The binder, a nanobody, covers a stretch of β-strands and adjoining loops on an NrdH-like glutaredoxin, a surface where aromatic and aliphatic side chains lie among arginines.

Target: MAHFLKLMRSDREDLTYALHDDADPSEVERSLAEAGVEDVVRVPTRLKDQLRETALYVRIGRWDAWQVFSHDPEIPE

Starting binder: QVQLQESGGGLVQAGGSLRLSCAASGTTSGIYEMGWYRQAPGKEREFVAAITRGGRTNYADSVKGRFTISRDNAKNTVYLQMNSLKPEDTAVYYCAVRRFDDDYGISEVYWGQGTQVTVSS

The two are predicted to dock like this:
Amino acid sequence: MAHFLKLMRSDREDLTYALHDDADPSEVERSLAEAGVEDVVRVPTRLKDQLRETALYVRIGRWDAWQVFSHDPEIPE
Amino acid sequence: QVQLQESGGGLVQAGGSLRLSCAASGTTSGIYEMGWYRQAPGKEREFVAAITRGGRTNYADSVKGRFTISRDNAKNTVYLQMNSLKPEDTAVYYCAVRRFDDDYGISEVYWGQGTQVTVSS
Repeated sequence: MAHFLKLMRSDREDLTYALHDDADPSEVERSLAEAGVEDVVRVPTRLKDQLRETALYVRIGRWDAWQVFSHDPEIPE
Repeated sequence: QVQLQESGGGLVQAGGSLRLSCAASGTTSGIYEMGWYRQAPGKEREFVAAITRGGRTNYADSVKGRFTISRDNAKNTVYLQMNSLKPEDTAVYYCAVRRFDDDYGISEVYWGQGTQVTVSS
């Protein structure tokens, strides 16, 4: 089961990031929900073409909406 | 927004050394990490080394002890000193820069066009 963060803003296309395999999606969701308007949240993600851990930094107050979701990689979109 | 220019690639015999450079220009405020990735033909792009603004480094296991990453924050330039080169180090080396865009409120990654490193046996 793969986990993703989607960021949505009315003046921009949606962005989607794969969470790092070791990331807890519930903890990511809690961190984003508890963040203040000016807070920068570090979200463990991975680069598209590799498995090495990386980080996404997001000031969630700049975004209109967000969603943490899961996708079974064996199931087509 | 951020433009990256790599240099220093070339052909070298096994056991030799090369030094790669990558200069960032354009909107360079908010750059917090610079690094190197590489891609051999028919293979996935792989991480090589990265360095933060504060100087903390990370290396892929395959290059530890042979490669050294460094940066000049005033010039927004990252360097990769590659020693004891092996034929398996042959790849296109890509500079990568991570920047936090304060207006967008998100970190972004920018990629260079790559520089070829060829290590002959």

Every structure and binding outcome here is a computed prediction, not a measurement. Each mutant is made from, and compared with, the baseline, meaning the best design so far. Numbering is sequential along each chain rather than by an antibody scheme, and residues are the binder's unless assigned to the target.

## Mutant 1

Problem: Changing Tyr104 to Ile and Ser107 to Leu would impair recognition of the target. True?

Solution: True, predicted recognition is impaired. In the baseline's CDR3, Tyr104 rests against target Arg12, Leu15 and Trp63, while Ser107 hydrogen-bonds to the backbone of target Tyr57. The mutant cannot be placed reliably, and either replacement could be responsible.

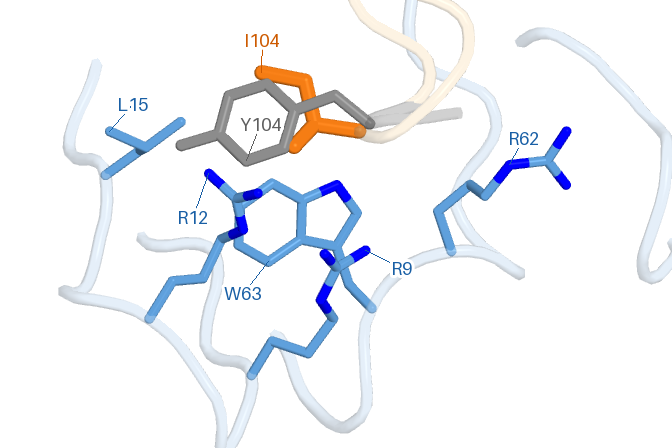
Tyr104 to Ile near target Arg12, Leu15 and Trp63, with the old side chain gray, the new one orange and target residues blue. Each close-up shows one of several predicted models, with close polar atoms joined by dashes; some don't hold up in repeat predictions, and the text doesn't count them.

## Mutant 2

Problem: True or false: with Phe100 to Gln and Tyr104 to Trp, the binder no longer binds as well as the baseline.

Solution: True, it is predicted to bind far less well. CDR3's Phe100 normally lies against target Val40, Tyr57 and Arg59. Polar glutamine may suit that patch poorly, but no dependable pose emerges, and Trp104 may contribute too.

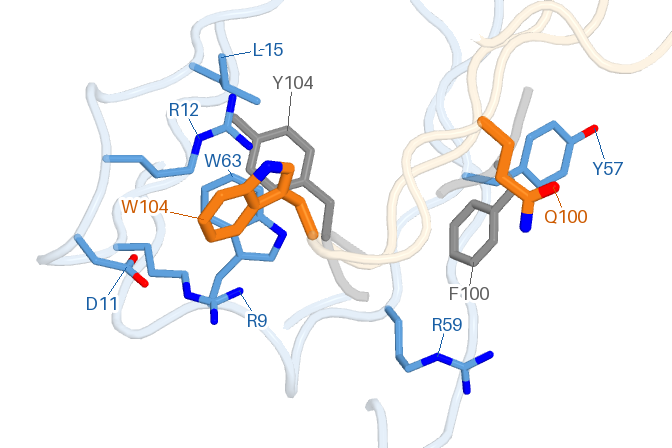
Phe100 to Gln and Tyr104 to Trp, with target Arg12, Tyr57, Arg59 and Trp63.

## Mutant 3

Problem: Is Asp103 to Gln with Tyr104 to Trp a gain-of-affinity pair?

Solution: No, it reduces predicted affinity. Position 103 keeps its backbone hydrogen bond to target Arg9. Trp104 meets target Arg9, Asp11 and Arg12 but gives up tyrosine's packing against target Leu15 and Trp63, and Ile106 leaves target Leu7. The larger ring may fit poorly, though its effect is not isolated.

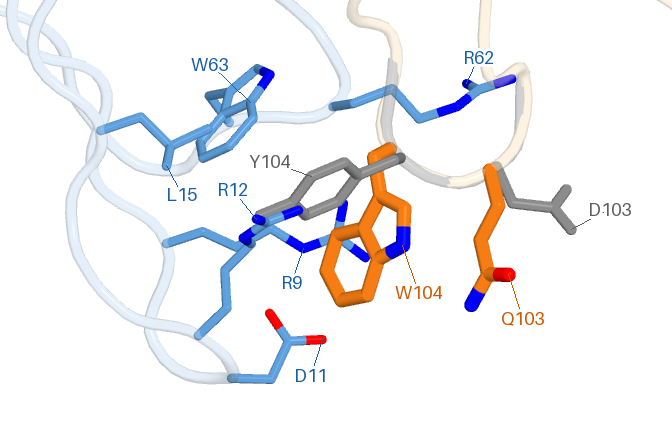
Asp103 to Gln and Tyr104 to Trp, with target Arg9, Asp11, Arg12 and Trp63.

## Mutant 4

Problem: Characterise the effect of Asn58 to Leu on binding.

Solution: Neutral: modelled binding is about the same. Asn58, in CDR2, has no steady partner, and leucine only grazes target Arg52, probably burying too little surface to matter. The starting design remains the baseline.

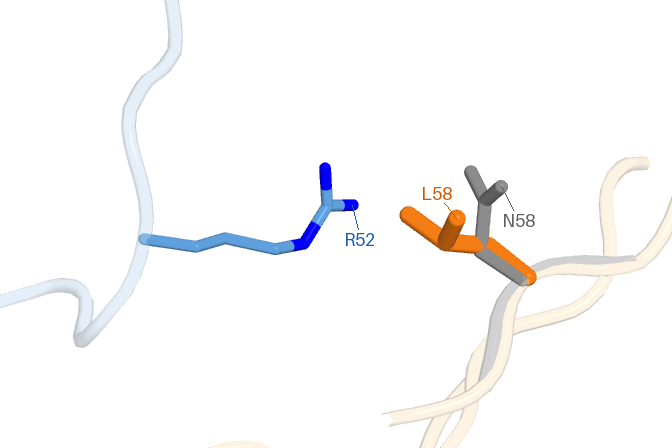
Asn58 to Leu near target Arg52, with the old binder laid onto the new pose.

## Mutant 5

Problem: What happens to binding with Arg98 to Leu and Val109 to Pro?

Solution: It is predicted to go up, and both CDR3 replacements enter the baseline. Position 98 trades a hydrogen bond to target Thr54 for packing against target Ala55 and Tyr57. Pro109 reaches target Leu47, where valine had no lasting contact.

The pose shifts, and CDR1's Glu33 gains a salt bridge to target Arg42, plus a hydrogen bond and packing with target Tyr57. Tyr37, Phe47 and Ile106 lose touch with target Gln50, Arg52 and Leu7, respectively. Nonpolar side chains plausibly suit this patch, but neither replacement can be credited alone.

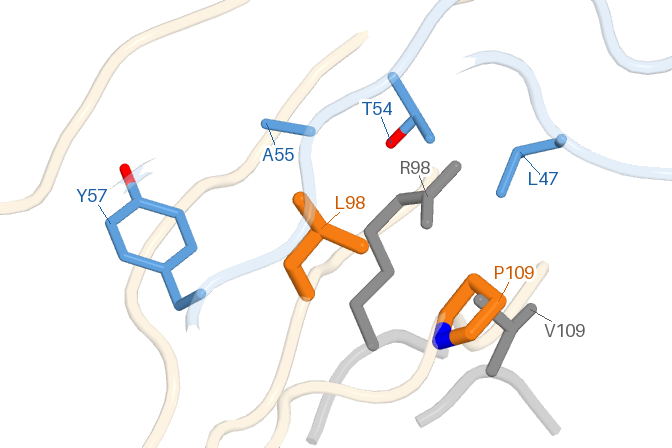
Arg98 to Leu and Val109 to Pro, with target Leu47, Thr54, Ala55 and Tyr57.

## Mutant 6

Problem: Does the mutant with Tyr32 to Glu and Pro109 to Phe outperform the baseline at binding?

Solution: No, it is predicted to underperform. In CDR1, Glu32 loses the ring's contacts with target Val40 and Tyr57. Phe109 keeps target Leu47 and adds target Thr54, but the binder moves, parting Glu33 from target Tyr57 and Trp111 from target Leu51. Looser contact around target Tyr57 may explain the decline.

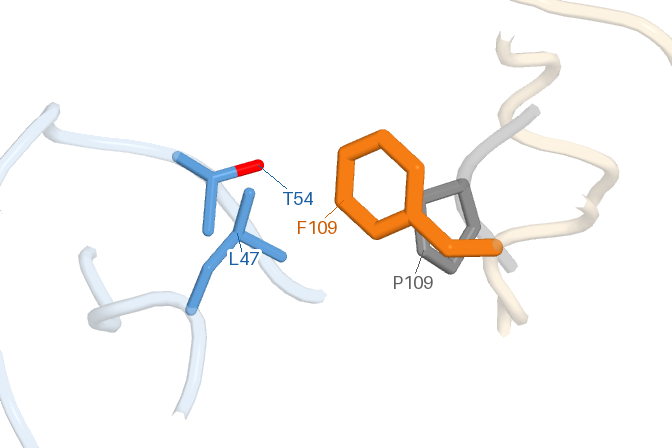
Pro109 to Phe beside target Leu47 and Thr54.

## Mutant 7

Problem: Changing Ser29 to Tyr would impair recognition of the target. True?

Solution: True, recognition is expected to suffer. Neither side chain at this CDR1 position steadily touches the target, so the effect appears indirect. Glu33 loses its salt bridge to target Arg42 and Leu98 leaves target Ala55 and Tyr57, although Phe47 regains target Arg52.

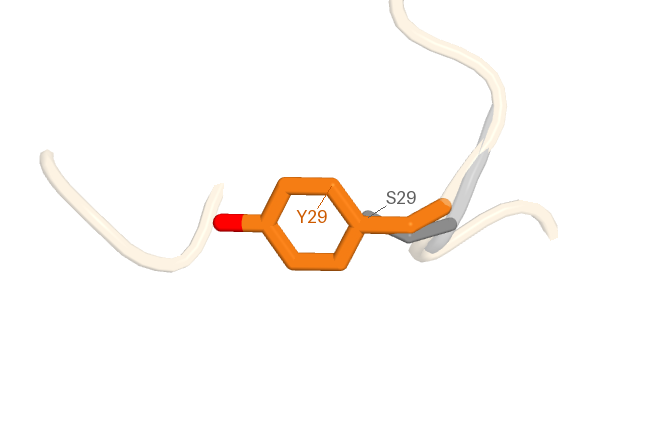
Ser29 to Tyr, with the old binder laid onto the new pose and no target residue close enough to draw.

## Mutant 8

Problem: True or false: with Thr52 to Asp and Tyr104 to Leu, the binder no longer binds as well as the baseline.

Solution: False; it is predicted to bind better, and both replacements are kept. Position 52, in CDR2, only brushes target Tyr57 before and after. Leu104 retains packing with target Arg12 and a backbone hydrogen bond to target Trp63, but loses the bond to target Arg9 and the packing with target Trp63. These contacts do not explain the gain.

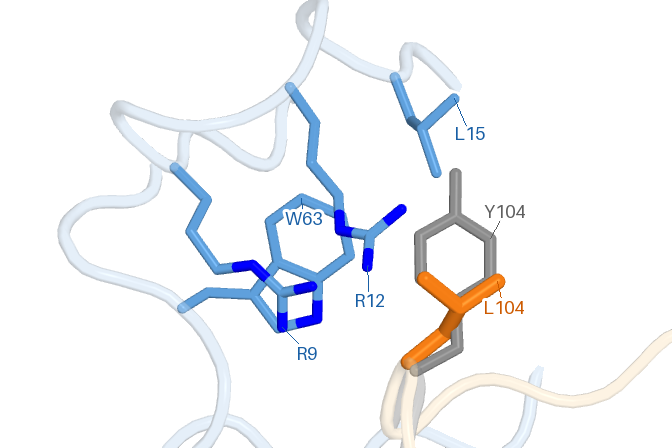
Tyr104 to Leu among target Arg9, Arg12, Leu15 and Trp63.

## Mutant 9

Problem: Is Ile106 to Val a gain-of-affinity replacement?

Solution: Yes, computed affinity improves, and Val106 joins the baseline. One carbon smaller, it touches the same hydrophobic target residues, Leu56, Val58 and Trp63. Framework Tyr37 now meets target Leu47, and Leu104 settles against target Trp63, suggesting that less bulk lets CDR3 sit more snugly.

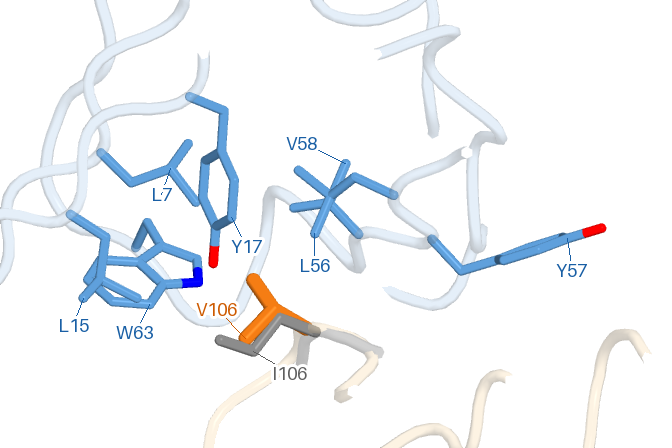
Ile106 to Val beside target Leu56, Val58 and Trp63.

## Mutant 10

Problem: Characterise the effect of Gly105 to Asp with Val106 to Phe on binding.

Solution: Strongly unfavourable: predicted binding suffers greatly. In the baseline, Gly105 pairs backbone to backbone with target Arg59, and Val106 nestles against target Leu56, Val58 and Trp63. Enlarging both may crowd this close approach, though there is no trustworthy pose to confirm it.

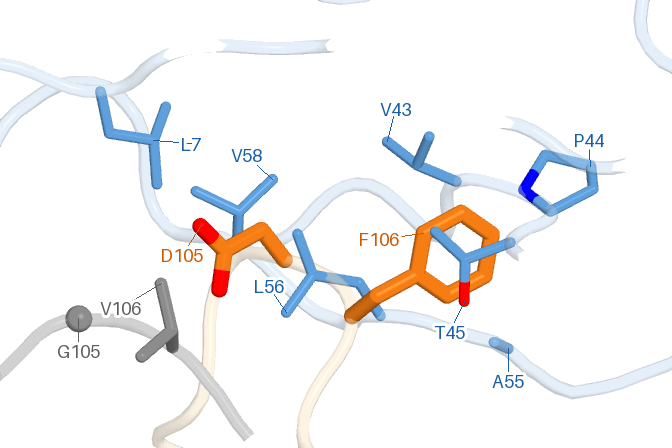
Gly105 to Asp and Val106 to Phe, laid onto the earlier design's pose near target Leu7, Ala55, Leu56 and Val58.

## Mutant 11

Problem: What happens to binding with Ser107 to Val?

Solution: It is predicted to fall sharply, leaving no reliable pose. Ser107 lies against target Tyr57 and bonds to that residue's backbone through both its own backbone and its hydroxyl. Valine lacks the hydroxyl and adds bulk, as does leucine in mutant 1, so this site probably needs a small polar side chain.

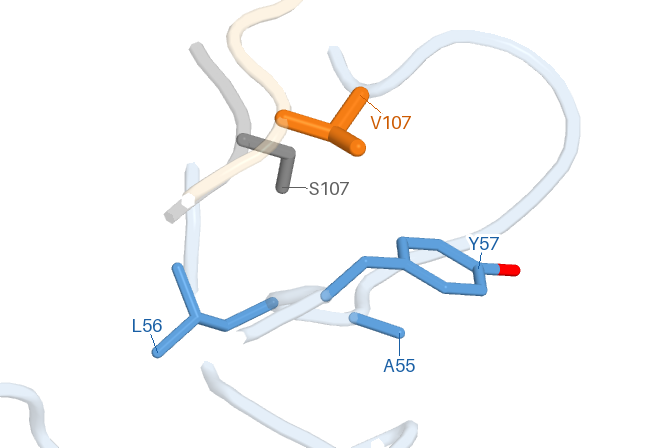
Ser107 to Val beside target Ala55, Leu56 and Tyr57.

## Mutant 12

Problem: Does the mutant with Asn58 to Gly and Phe100 to Leu outperform the baseline at binding?

Solution: No, they are predicted to perform about alike, so the baseline stands. Gly58 gives up the hydrogen bond that Asn58 now makes to target Glu53. Leu100 keeps target Val40 but loses target Tyr57, Val58 and Arg59. The contacts leave unexplained why these losses cost so little.

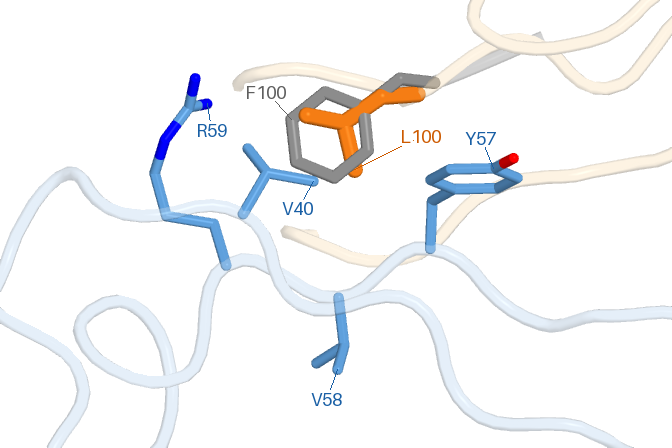
Phe100 to Leu with target Val40, Tyr57, Val58 and Arg59.

## Mutant 13

Problem: Changing Leu98 to Phe and Val106 to Pro would impair recognition of the target. True?

Solution: True, predicted recognition is severely impaired, and the binder's placement is uncertain. Phenylalanine may be too large for leucine's place against target Ala55 and Tyr57. Proline restricts the backbone and could distort the flanking bonds from Gly105 and Ser107 to the target strand.

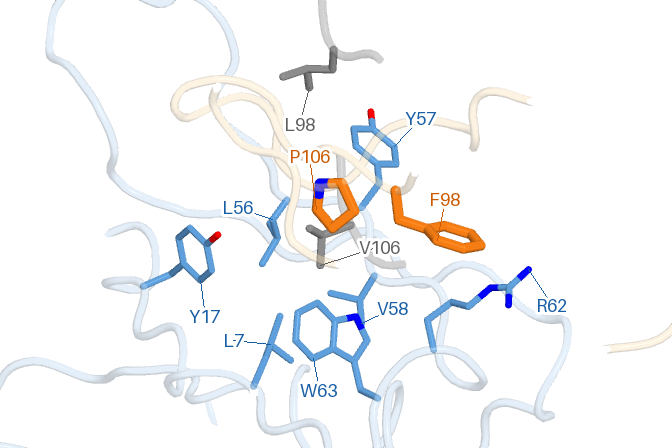
Leu98 to Phe and Val106 to Pro, with target Leu56, Tyr57, Val58 and Trp63.

## Mutant 14

Problem: True or false: with Phe100 to Tyr and Asp102 to Glu, the binder no longer binds as well as the baseline.

Solution: True, modelled binding is far weaker. CDR3's Asp102 forms salt bridges with target Arg59 and Arg62, whereas the longer glutamate merely skims the latter, suggesting that reach matters as well as charge. Tyr100 may share the blame: it loses target Val58, while Tyr37 loses target Leu47.

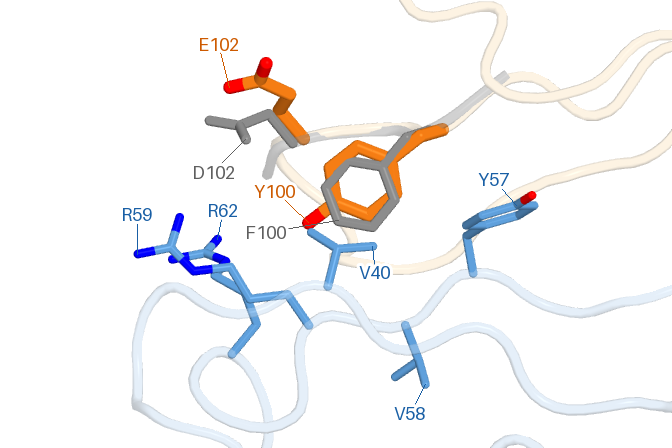
Phe100 to Tyr and Asp102 to Glu, with target Val58, Arg59 and Arg62.

## Mutant 15

Problem: Is Glu33 to Trp with Gly105 to Ser a gain-of-affinity pair?

Solution: No, it greatly reduces predicted affinity, and no convincing pose results. Tryptophan cannot reproduce Glu33's salt bridge to target Arg42, and serine adds a side chain where glycine hugs the backbone of target Arg59. Either could account for the loss.

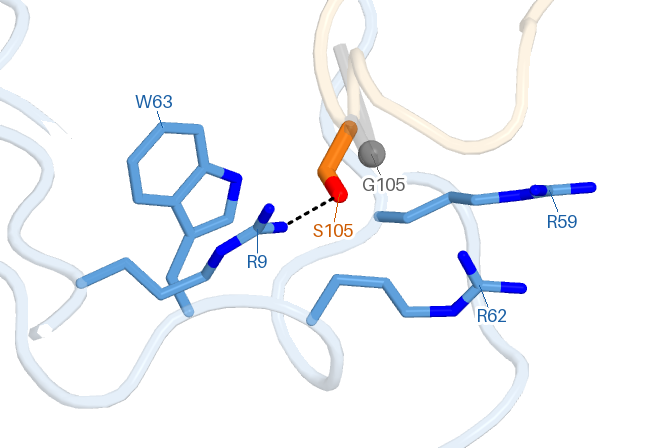
Gly105 to Ser near target Arg9, Arg59, Arg62 and Trp63.

## Mutant 16

Problem: Characterise the effect of Tyr32 to Thr with Gly105 to Ile on binding.

Solution: Strongly unfavourable: computed binding drops steeply, with the pose unresolved. Threonine removes the ring that covers target Val40 and Tyr57, and isoleucine may obstruct backbone pairing with target Arg59. Every mutant lacking Gly105 fares far worse, though each carries a second replacement.

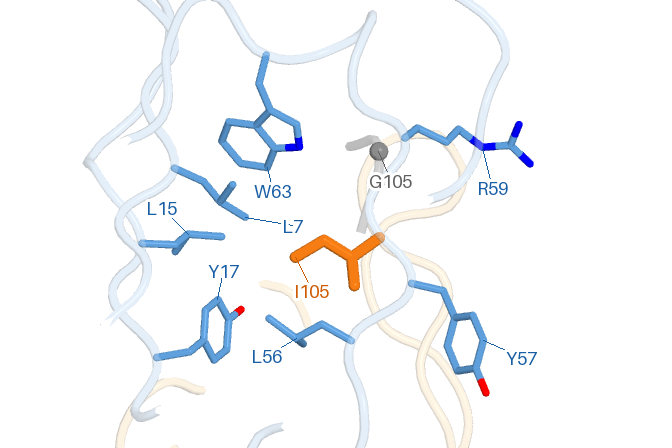
Gly105 to Ile near target Leu56, Tyr57, Arg59 and Trp63.

## Mutant 17

Problem: What happens to binding with Asn58 to Ser and Phe100 to Tyr?

Solution: It is expected to go down. Ser58 drops the hydrogen bond to target Glu53, and Tyr100 again misses target Val58. Tyr37 and Leu104 lose packing with target Leu47 and Trp63, respectively. Since other mutants tolerate changes at position 58, tyrosine's added hydroxyl is the likelier cause, though it is not tested alone.

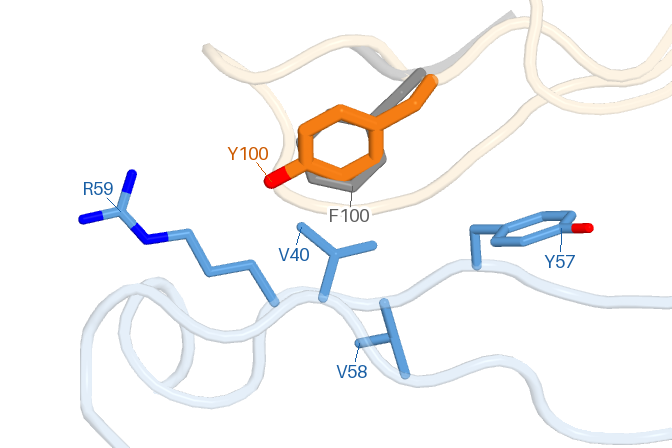
Phe100 to Tyr with target Val40, Tyr57, Val58 and Arg59.

## What the target wants

The best design is mutant 9, predicted to bind far better than the start, with a confidently modelled interface. It carries Thr52 to Asp, Arg98 to Leu, Tyr104 to Leu, Ile106 to Val and Val109 to Pro.

Final binder: QVQLQESGGGLVQAGGSLRLSCAASGTTSGIYEMGWYRQAPGKEREFVAAIDRGGRTNYADSVKGRFTISRDNAKNTVYLQMNSLKPEDTAVYYCAVLRFDDDLGVSEPYWGQGTQVTVSS

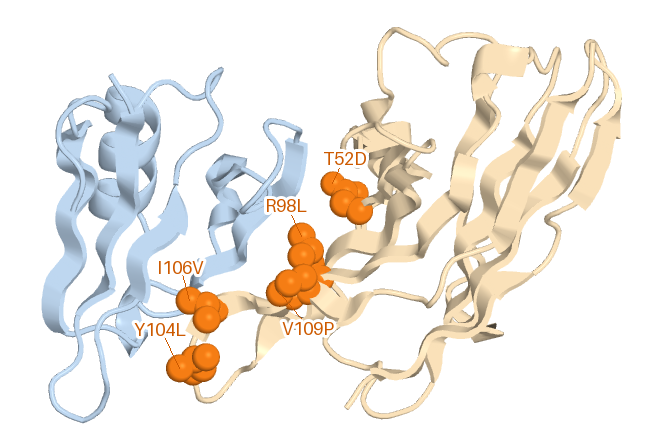
The final complex, with the target pale blue, the binder pale orange and side chains that differ from the start as orange spheres.

The predictions favour a CDR3 that pairs closely with the target strand running from Tyr57 to Arg59. That means glycine at binder position 105, a compact hydrophobic valine at 106 and serine's small hydroxyl-bearing side chain at 107. They also favour Leu98 together with Pro109, Leu104 together with Asp52, and a nonpolar residue at 100, where phenylalanine serves and leucine appears tolerated.

Around this core, the preferred designs keep Tyr32's ring against target Val40 and Tyr57 and match acids to arginines: Glu33 to target Arg42, and the short Asp102 to target Arg59 and Arg62.

The predictions argue against valine at 107 and tyrosine at 29, even though the latter makes no steady contact. On the less certain evidence of paired replacements, they also discourage any side chain at 105, a ring or proline at 106, tryptophan at 104, polar groups at 100 and a longer acid at 102.